# Substitutions in a minibinder against a bacterial nuclear transport factor 2 family protein

Our target was a nuclear transport factor 2 family protein from bacteria.

Target sequence, possibly a single domain: MKTLEDRLRVLEDLEEIRKLKARYAAACDNNYDADAIAALFTDDAVWDGGTLGIAEGRAAIRKFFARASEFFPFAMHNVMNPIIEIDGDQATAVWNLLQPATMAKGNQAVWLAATYHDEYARTGDGWRFVRLIVRTHFLTPYDEGWARQPFV

Starting minibinder: SSDEEDEEMREQIEEAADLMEEDGNFSPELIEELREIAESYSGDDPDAGHALAYFAVYYFLGR

Computed backbone of the complex, before any changes:
Amino acid sequence: MKTLEDRLRVLEDLEEIRKLKARYAAACDNNYDADAIAALFTDDAVWDGGTLGIAEGRAAIRKFFARASEFFPFAMHNVMNPIIEIDGDQATAVWNLLQPATMAKGNQAVWLAATYHDEYARTGDGWRFVRLIVRTHFLTPYDEGWARQPFV
Amino acid sequence: SSDEEDEEMREQIEEAADLMEEDGNFSPELIEELREIAESYSGDDPDAGHALAYFAVYYFLGR
């Protein structure tokens, strides 16, 4: 039987996880601040972009994001519609992403849509990403649209 | 990975770096970093730079 304290802890954990994801989005939108981004992950965490690449460990994540603003000089990570499941000191979530962005290649305006599949752990310093999986549905020129040209 | 697969990836990273240079919107420092990753690339060895290289290859070559 769960106590009132256990129920409150779950609600607090949900809020902390929502804030963690929002901090990730904000750090990405701050010219991909690599130190801020890496700090949101555990030391052995994985950032998994699928065909876009996999960064294993905080050092690889920091190095990857240190250059991301050169590829995407503008991005706005609109993360939304989370489904969050908490199991003690571990949690998972699914999020939608709709992101206007500029690709430096050709100075192109694009719309990116993706789904996040996140794994989190409670650490001594709060909740952190253990795994962040991005599955991109489209990356379309803003004036073509995903039906005609799902990828640039 | 095989020696052939590693050579193909090195070539793709160098091609991406060449396209970045031709595009003109990327720093010389990033381009040189990618060429250095290509020079030492081995698919069997963990390296923090592999994710960046794979992303650059996908970004420019669609692979």

All structures and effects on binding here were computed, and none was tested in an experiment.

## Trial 1: A48->P and A51->F

Let's begin with two binder alanines. A48, in the loop before helix 3, rested on target A60 and became proline. A51, within that helix, met target A55 and became phenylalanine.

The pair ranked far better and became the template, the design on which further substitutions were made. F51 spread across the target's strand residues W47, G53, I54 and A55 and reached its helical F64, while P48 touched target A59 and A60. The ring probably covered surface that alanine couldn't reach, and proline may have steadied the loop, but we can't divide the credit.

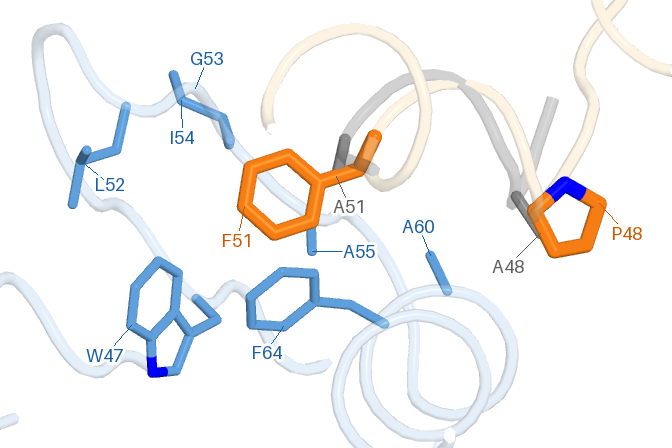
A51->F and A48->P, with old side chains gray, new ones orange, and target residues including W47, A55, A60 and F64 blue. In every panel, a dashed line is a polar contact in that particular model; the discussion ignores those that don't recur across predictions.

## Trial 2: E4->D, P48->D, G49->V and F55->A

Now take binder F55, on helix 3, which nestled among target L52, F64, F71 and F72. P48 sat on target A59 and A60, G49 grazed target K63, and E4 had no lasting contact.

This variant ranked far worse than the template. The new alanine only brushed target L52. D48 lay against target K63, which lost its salt bridge to binder E33, and neither D4 nor V49 held a contact. Emptying a hydrophobic patch was the likeliest cost.

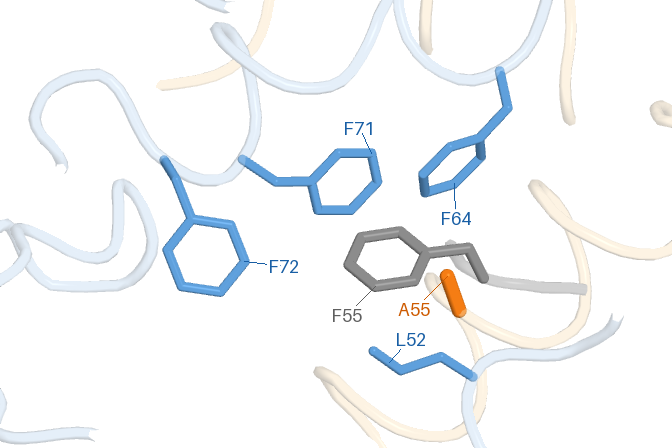
F55->A beside target L52, F64, F71 and F72.

## Trial 3: F51->V and F55->I

What about branched aliphatic side chains? They replaced the binder's F51, which covered the target's strands, and F55, which faced its phenylalanine cluster.

The result ranked far worse. V51 kept only target A55 and F64, and I55 only target F64 and F71. Binder Y58 gained a hydrogen bond to target T51, and binder L52 traded target F71 for K63. Hydrophobicity alone apparently couldn't replace the reach of the rings.

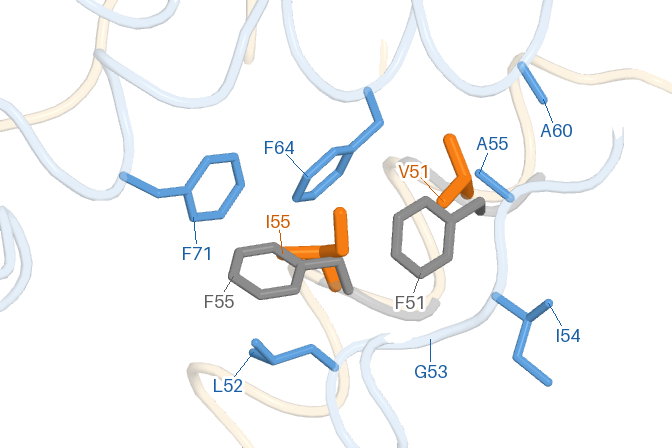
F51->V and F55->I with target I54, A55, F64 and F71.

## Trial 4: L30->N and Y59->W

Binder L30, on helix 2, leaned on target R67, E70 and F71. Y59, on helix 3, hydrogen-bonded to the target backbone at F71, A104 and K105, and pressed against target F71, F72, M103 and K105.

Together these substitutions ranked far worse. The model couldn't place the binder reliably, so we had no new contacts to read. Asparagine may have weakened a hydrophobic contact, and tryptophan lacked the tyrosine hydroxyl.

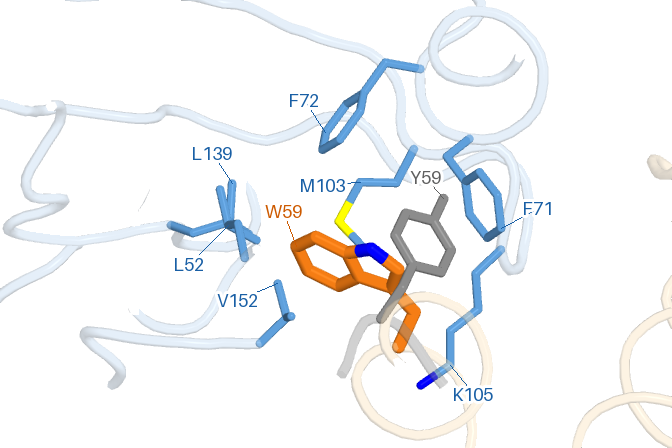
Y59->W near target F71, F72, M103 and K105.

## Trial 5: Y58->I and Y59->W

Here the same substitution of Y59, with its bonds to the target backbone, came with one next door, where binder Y58 rested on target L52.

Again the design ranked far worse. W59 touched target L52, M103 and L139 and bonded to target K105 through its own backbone, but the tyrosine's hydrogen bonds were gone. I58 merely skimmed target T51. The new contacts seemingly didn't repay those lost.

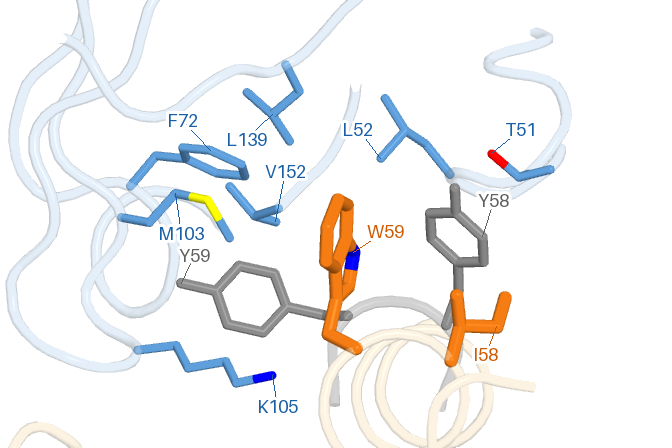
Y59->W and Y58->I with target T51, L52, M103, K105 and L139.

## Trial 6: F26->V and E33->Q

Let's move to the loop after helix 1, where binder F26 touched target E70, F71, A104 and K105. Further along, on helix 2, E33 formed salt bridges with target K63 and R67.

With valine and glutamine there, the binder ranked far worse, and its placement was uncertain. Losing the ring, the negative charge, or both could have been responsible.

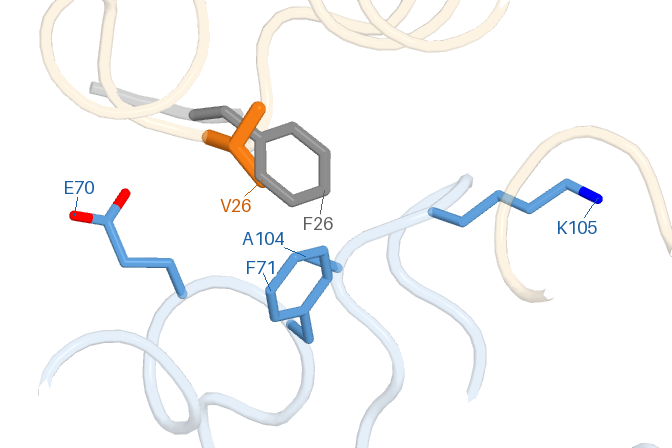
F26->V among target E70, F71, A104 and K105.

## Trial 7: L30->F, F55->V, Y58->M and Y59->W

You've met all these binder positions. L30 lay along the target helix, F55 in its phenylalanine cluster, Y58 on its L52, and Y59 against its backbone.

This combination ranked worse. F30 kept leucine's partners, V55 held only target F64 and F71, and M58 grazed target T51. W59 reached target L52 and L139 but again lacked tyrosine's hydrogen bonds, and binder M20 left target F71. The contacts didn't explain why the setback was milder than in trial 5.

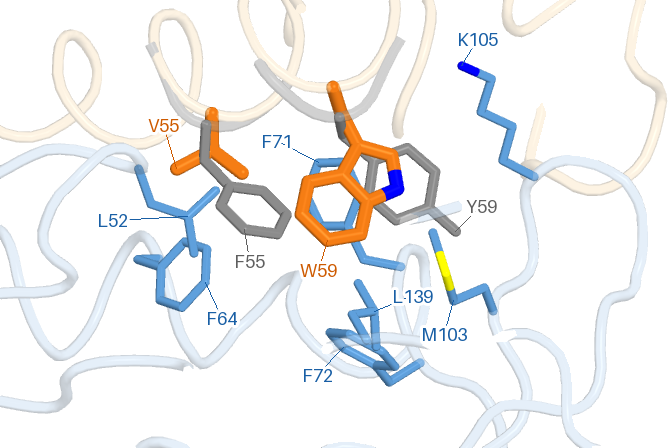
Y59->W and F55->V with target L52, F64, F71, F72 and M103.

## Trial 8: N25->D, S27->T, L30->R and F60->P

In the binder's first loop, N25 hydrogen-bonded to the backbone of target A104, and S27 to target E70. L30 adjoined target R67, E70 and F71, while F60, on helix 3, lay against target K105.

The variant ranked far worse, and no dependable pose emerged. Proline could have disrupted helix 3, and arginine would have brought positive charge close to target R67, but neither was tried alone.

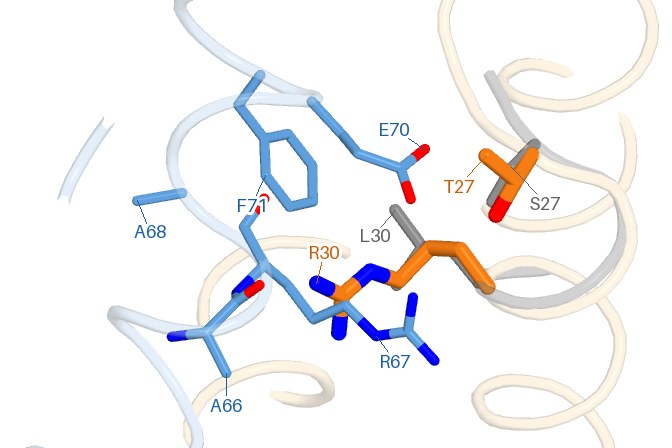
L30->R and S27->T, laid onto the template's pose, near target R67, E70 and F71.

## Trial 9: L30->A, E33->A, F51->L and Y59->R

These substitutions spanned the interface. Binder L30 and E33 engaged the target helix around R67, F51 covered the target's strands, and Y59 bonded to its backbone.

They too ranked far worse, without a trustworthy pose. Presumably too much packing and polar pairing disappeared at once.

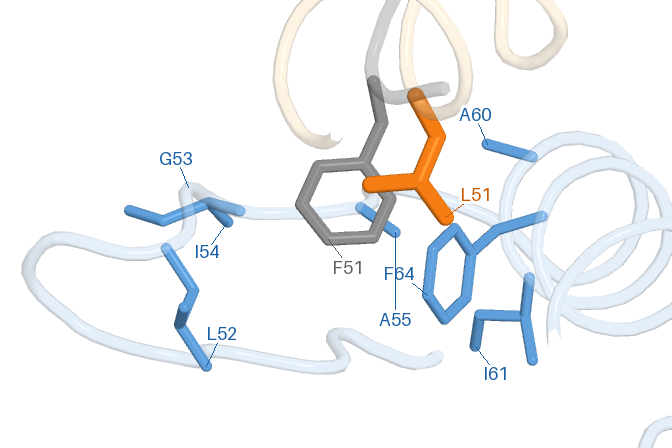
F51->L, superimposed on the template's pose, beside target G53, I54, A55 and F64.

## Trial 10: L30->V and F55->Y

Now consider two conservative substitutions. One shortened binder L30, against target R67, E70 and F71. The other added a hydroxyl to F55, among the target's phenylalanines.

The design ranked far worse. Y55 hydrogen-bonded to the backbone of target F64 and reached target R67 and A68, but left F72. V30 scarcely met target E70, which also lost its contact with binder F26 and its bond to the S27 backbone. Notice that a new hydrogen bond didn't guarantee a gain: the loosened loop may have outweighed it.

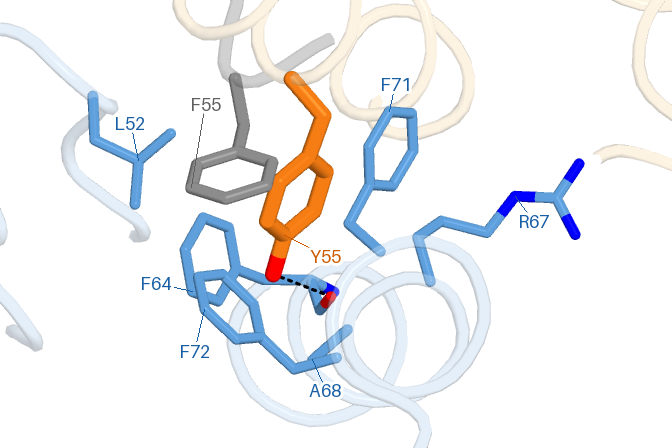
F55->Y with target F64, R67, A68, F71 and F72.

## Trial 11: D23->Q, E29->Q, E33->F and F51->Y

Binder D23, on helix 1, bonded to the backbone of target G106. On helix 2, E29 brushed target R67 and E33 paired with target K63 and R67. F51 lay across the target's strands.

This set ranked far worse and left the pose unresolved. Removing acids opposite basic residues may have hurt, as may crowding a hydroxyl against the strands.

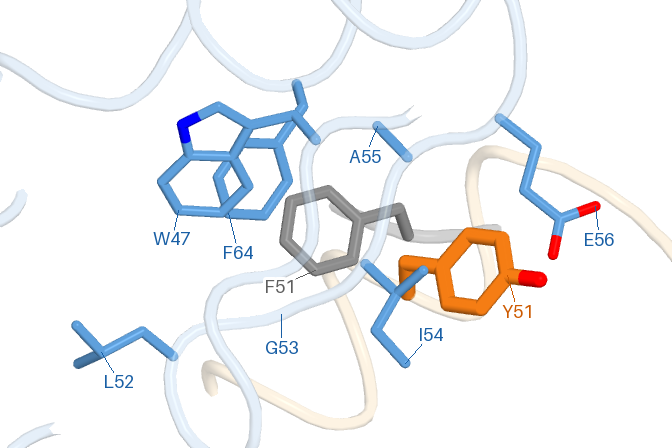
F51->Y near target W47, I54, A55 and F64.

## Trial 12: E29->N, E33->Y, P48->V and Y59->F

Recall that binder E29 and E33 faced the target's basic patch, P48 sat on target A59 and A60, and Y59 bonded to the target backbone.

The outcome was a far worse ranking. F59 retained hydrophobic contacts but had no hydroxyl to offer, and Y33 only grazed target K63 and R67. V48 touched target A60 and K63. N29 gained a hydrogen bond to target R67, and binder D47 a salt bridge to target K63, but these apparently couldn't offset the lost polar contacts.

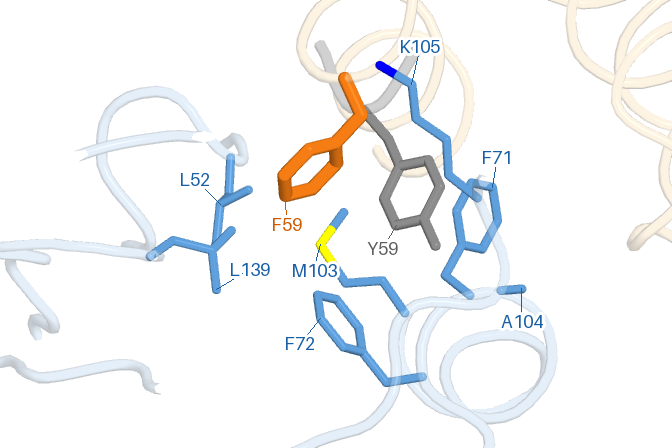
Y59->F beside target F71, F72, M103, A104 and K105.

## Trial 13: E29->F and F51->L

Here a ring went in at binder E29, which hardly touched target R67, and one came out at F51, over the target's strands.

That exchange ranked far worse. F29 remained peripheral, while L51 kept all the ring's partners except target W47. Elsewhere, binder F26 and the S27 backbone let go of target E70, and binder E33 of target K63. Reaching W47 may have mattered, though the lost charge could also have contributed.

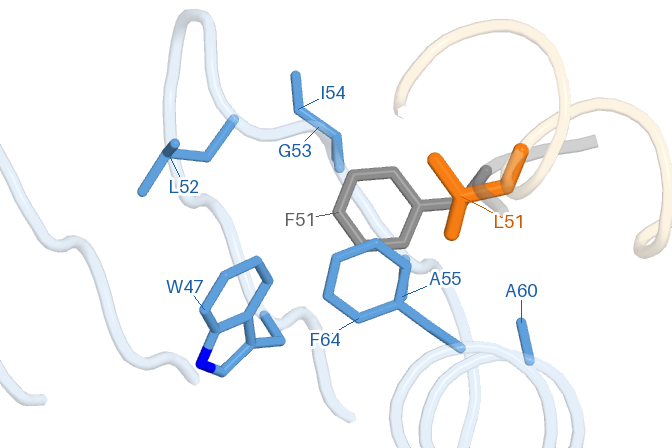
F51->L with target W47, G53, I54, A55 and F64.

## Trial 14: D3->E, N25->K, G43->S and Y54->T

Binder N25 touched target A104 and hydrogen-bonded to its backbone. The binder's D3 on helix 1, G43 in a loop and Y54 on helix 3 made no persistent target contact.

This design ranked better and became the template, carrying all four substitutions forward. K25 only brushed target A104 and N107, and the other three still held no contact. Binder D23 even lost its bond to target G106, and F26 its contact with target K105. The contacts didn't explain the gain.

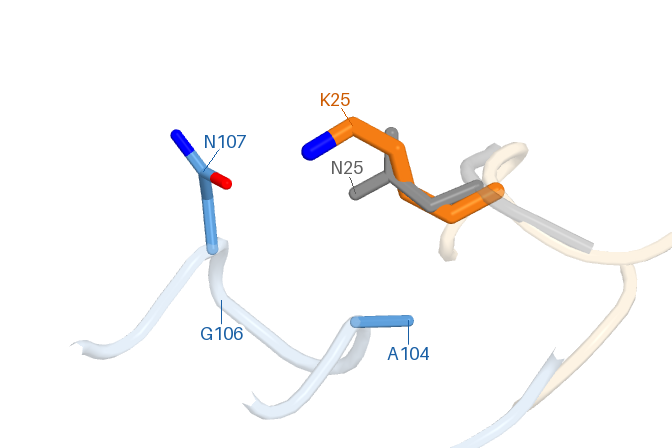
N25->K near target A104, G106 and N107.

## Trial 15: P48->A, G49->S, F51->S and L52->F

Let's return to the start of helix 3. Binder P48 touched target A59 and A60, G49 skimmed target K63, F51 covered the strands, and the binder's own L52 met target R67 and F71.

Against the new template, this ranked far worse. Binder F52 kept the same partners, while A48 and S49 held none. S51 bonded to the backbone of target I54, probably poor compensation for a whole ring's packing.

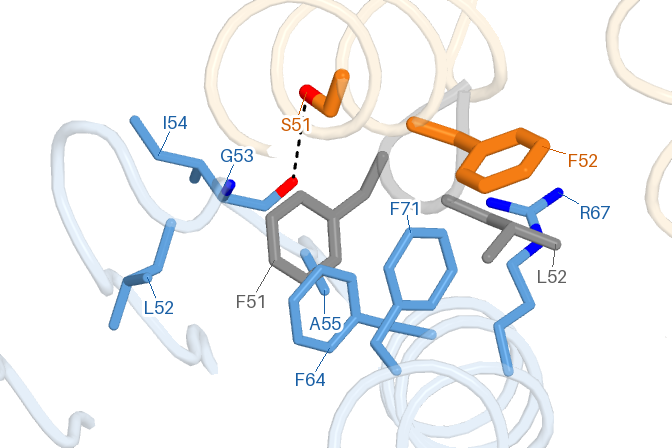
Binder F51->S and L52->F with target I54, A55, F64, R67 and F71.

## Trial 16: E29->W and P48->K

Binder E29, at the fringe of target R67, became tryptophan. P48, resting on target A59 and A60, became lysine.

The pair ranked far worse. W29 made only glancing contact with target R67, and K48 found no steady partner. Losing proline's compact fit may have hurt, as may making the binder more positive opposite a basic helix.

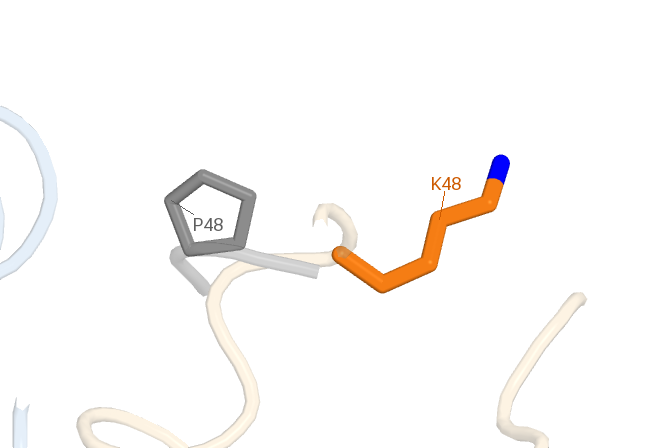
P48->K, with the template laid onto the new pose and no target residue near enough to draw.

## The design with D3->E, N25->K, G43->S, A48->P, A51->F and Y54->T

The best design overall came from trial 14 and included the substitutions of trial 1. It ranked far better than the start, with a confidently predicted interface.

Final sequence: SSEEEDEEMREQIEEAADLMEEDGKFSPELIEELREIAESYSSDDPDPGHFLATFAVYYFLGR

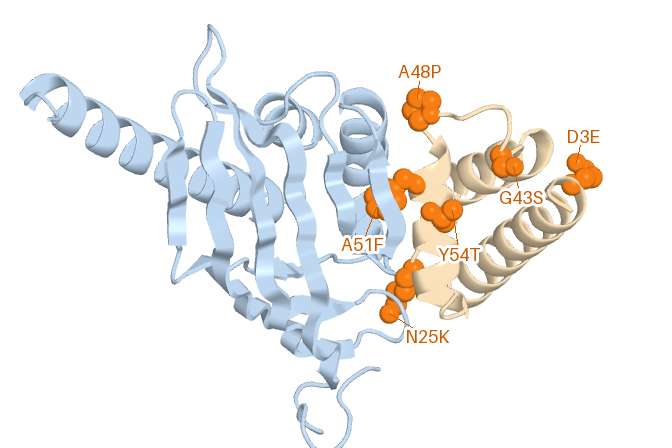
The final complex, with the target pale blue, the binder pale orange and side chains that differ from the start as orange spheres.

So what did this target want? Every trial combined substitutions, so our lessons about single positions are inferences.

The predictions favored an aromatic face on binder helix 3: F51 across the target's strands as far as W47, F55 among target F64, F71 and F72, and Y59 with its hydroxyl available to the target backbone. Around that core they favored the binder's compact P48, hydrophobic F26 and L30 against target F71, S27 bonding to target E70, and acidic E33 opposite target K63 and R67. The hydrogen bonds from binder positions 23 and 25 appeared dispensable.

The predictions disfavored designs that shrank binder F51 or F55, added a hydroxyl to either, replaced P48 or Y59, or removed the acids of helix 2. For predicted binding, an extra hydrogen bond was a poor trade whenever it came with disturbing that aromatic face.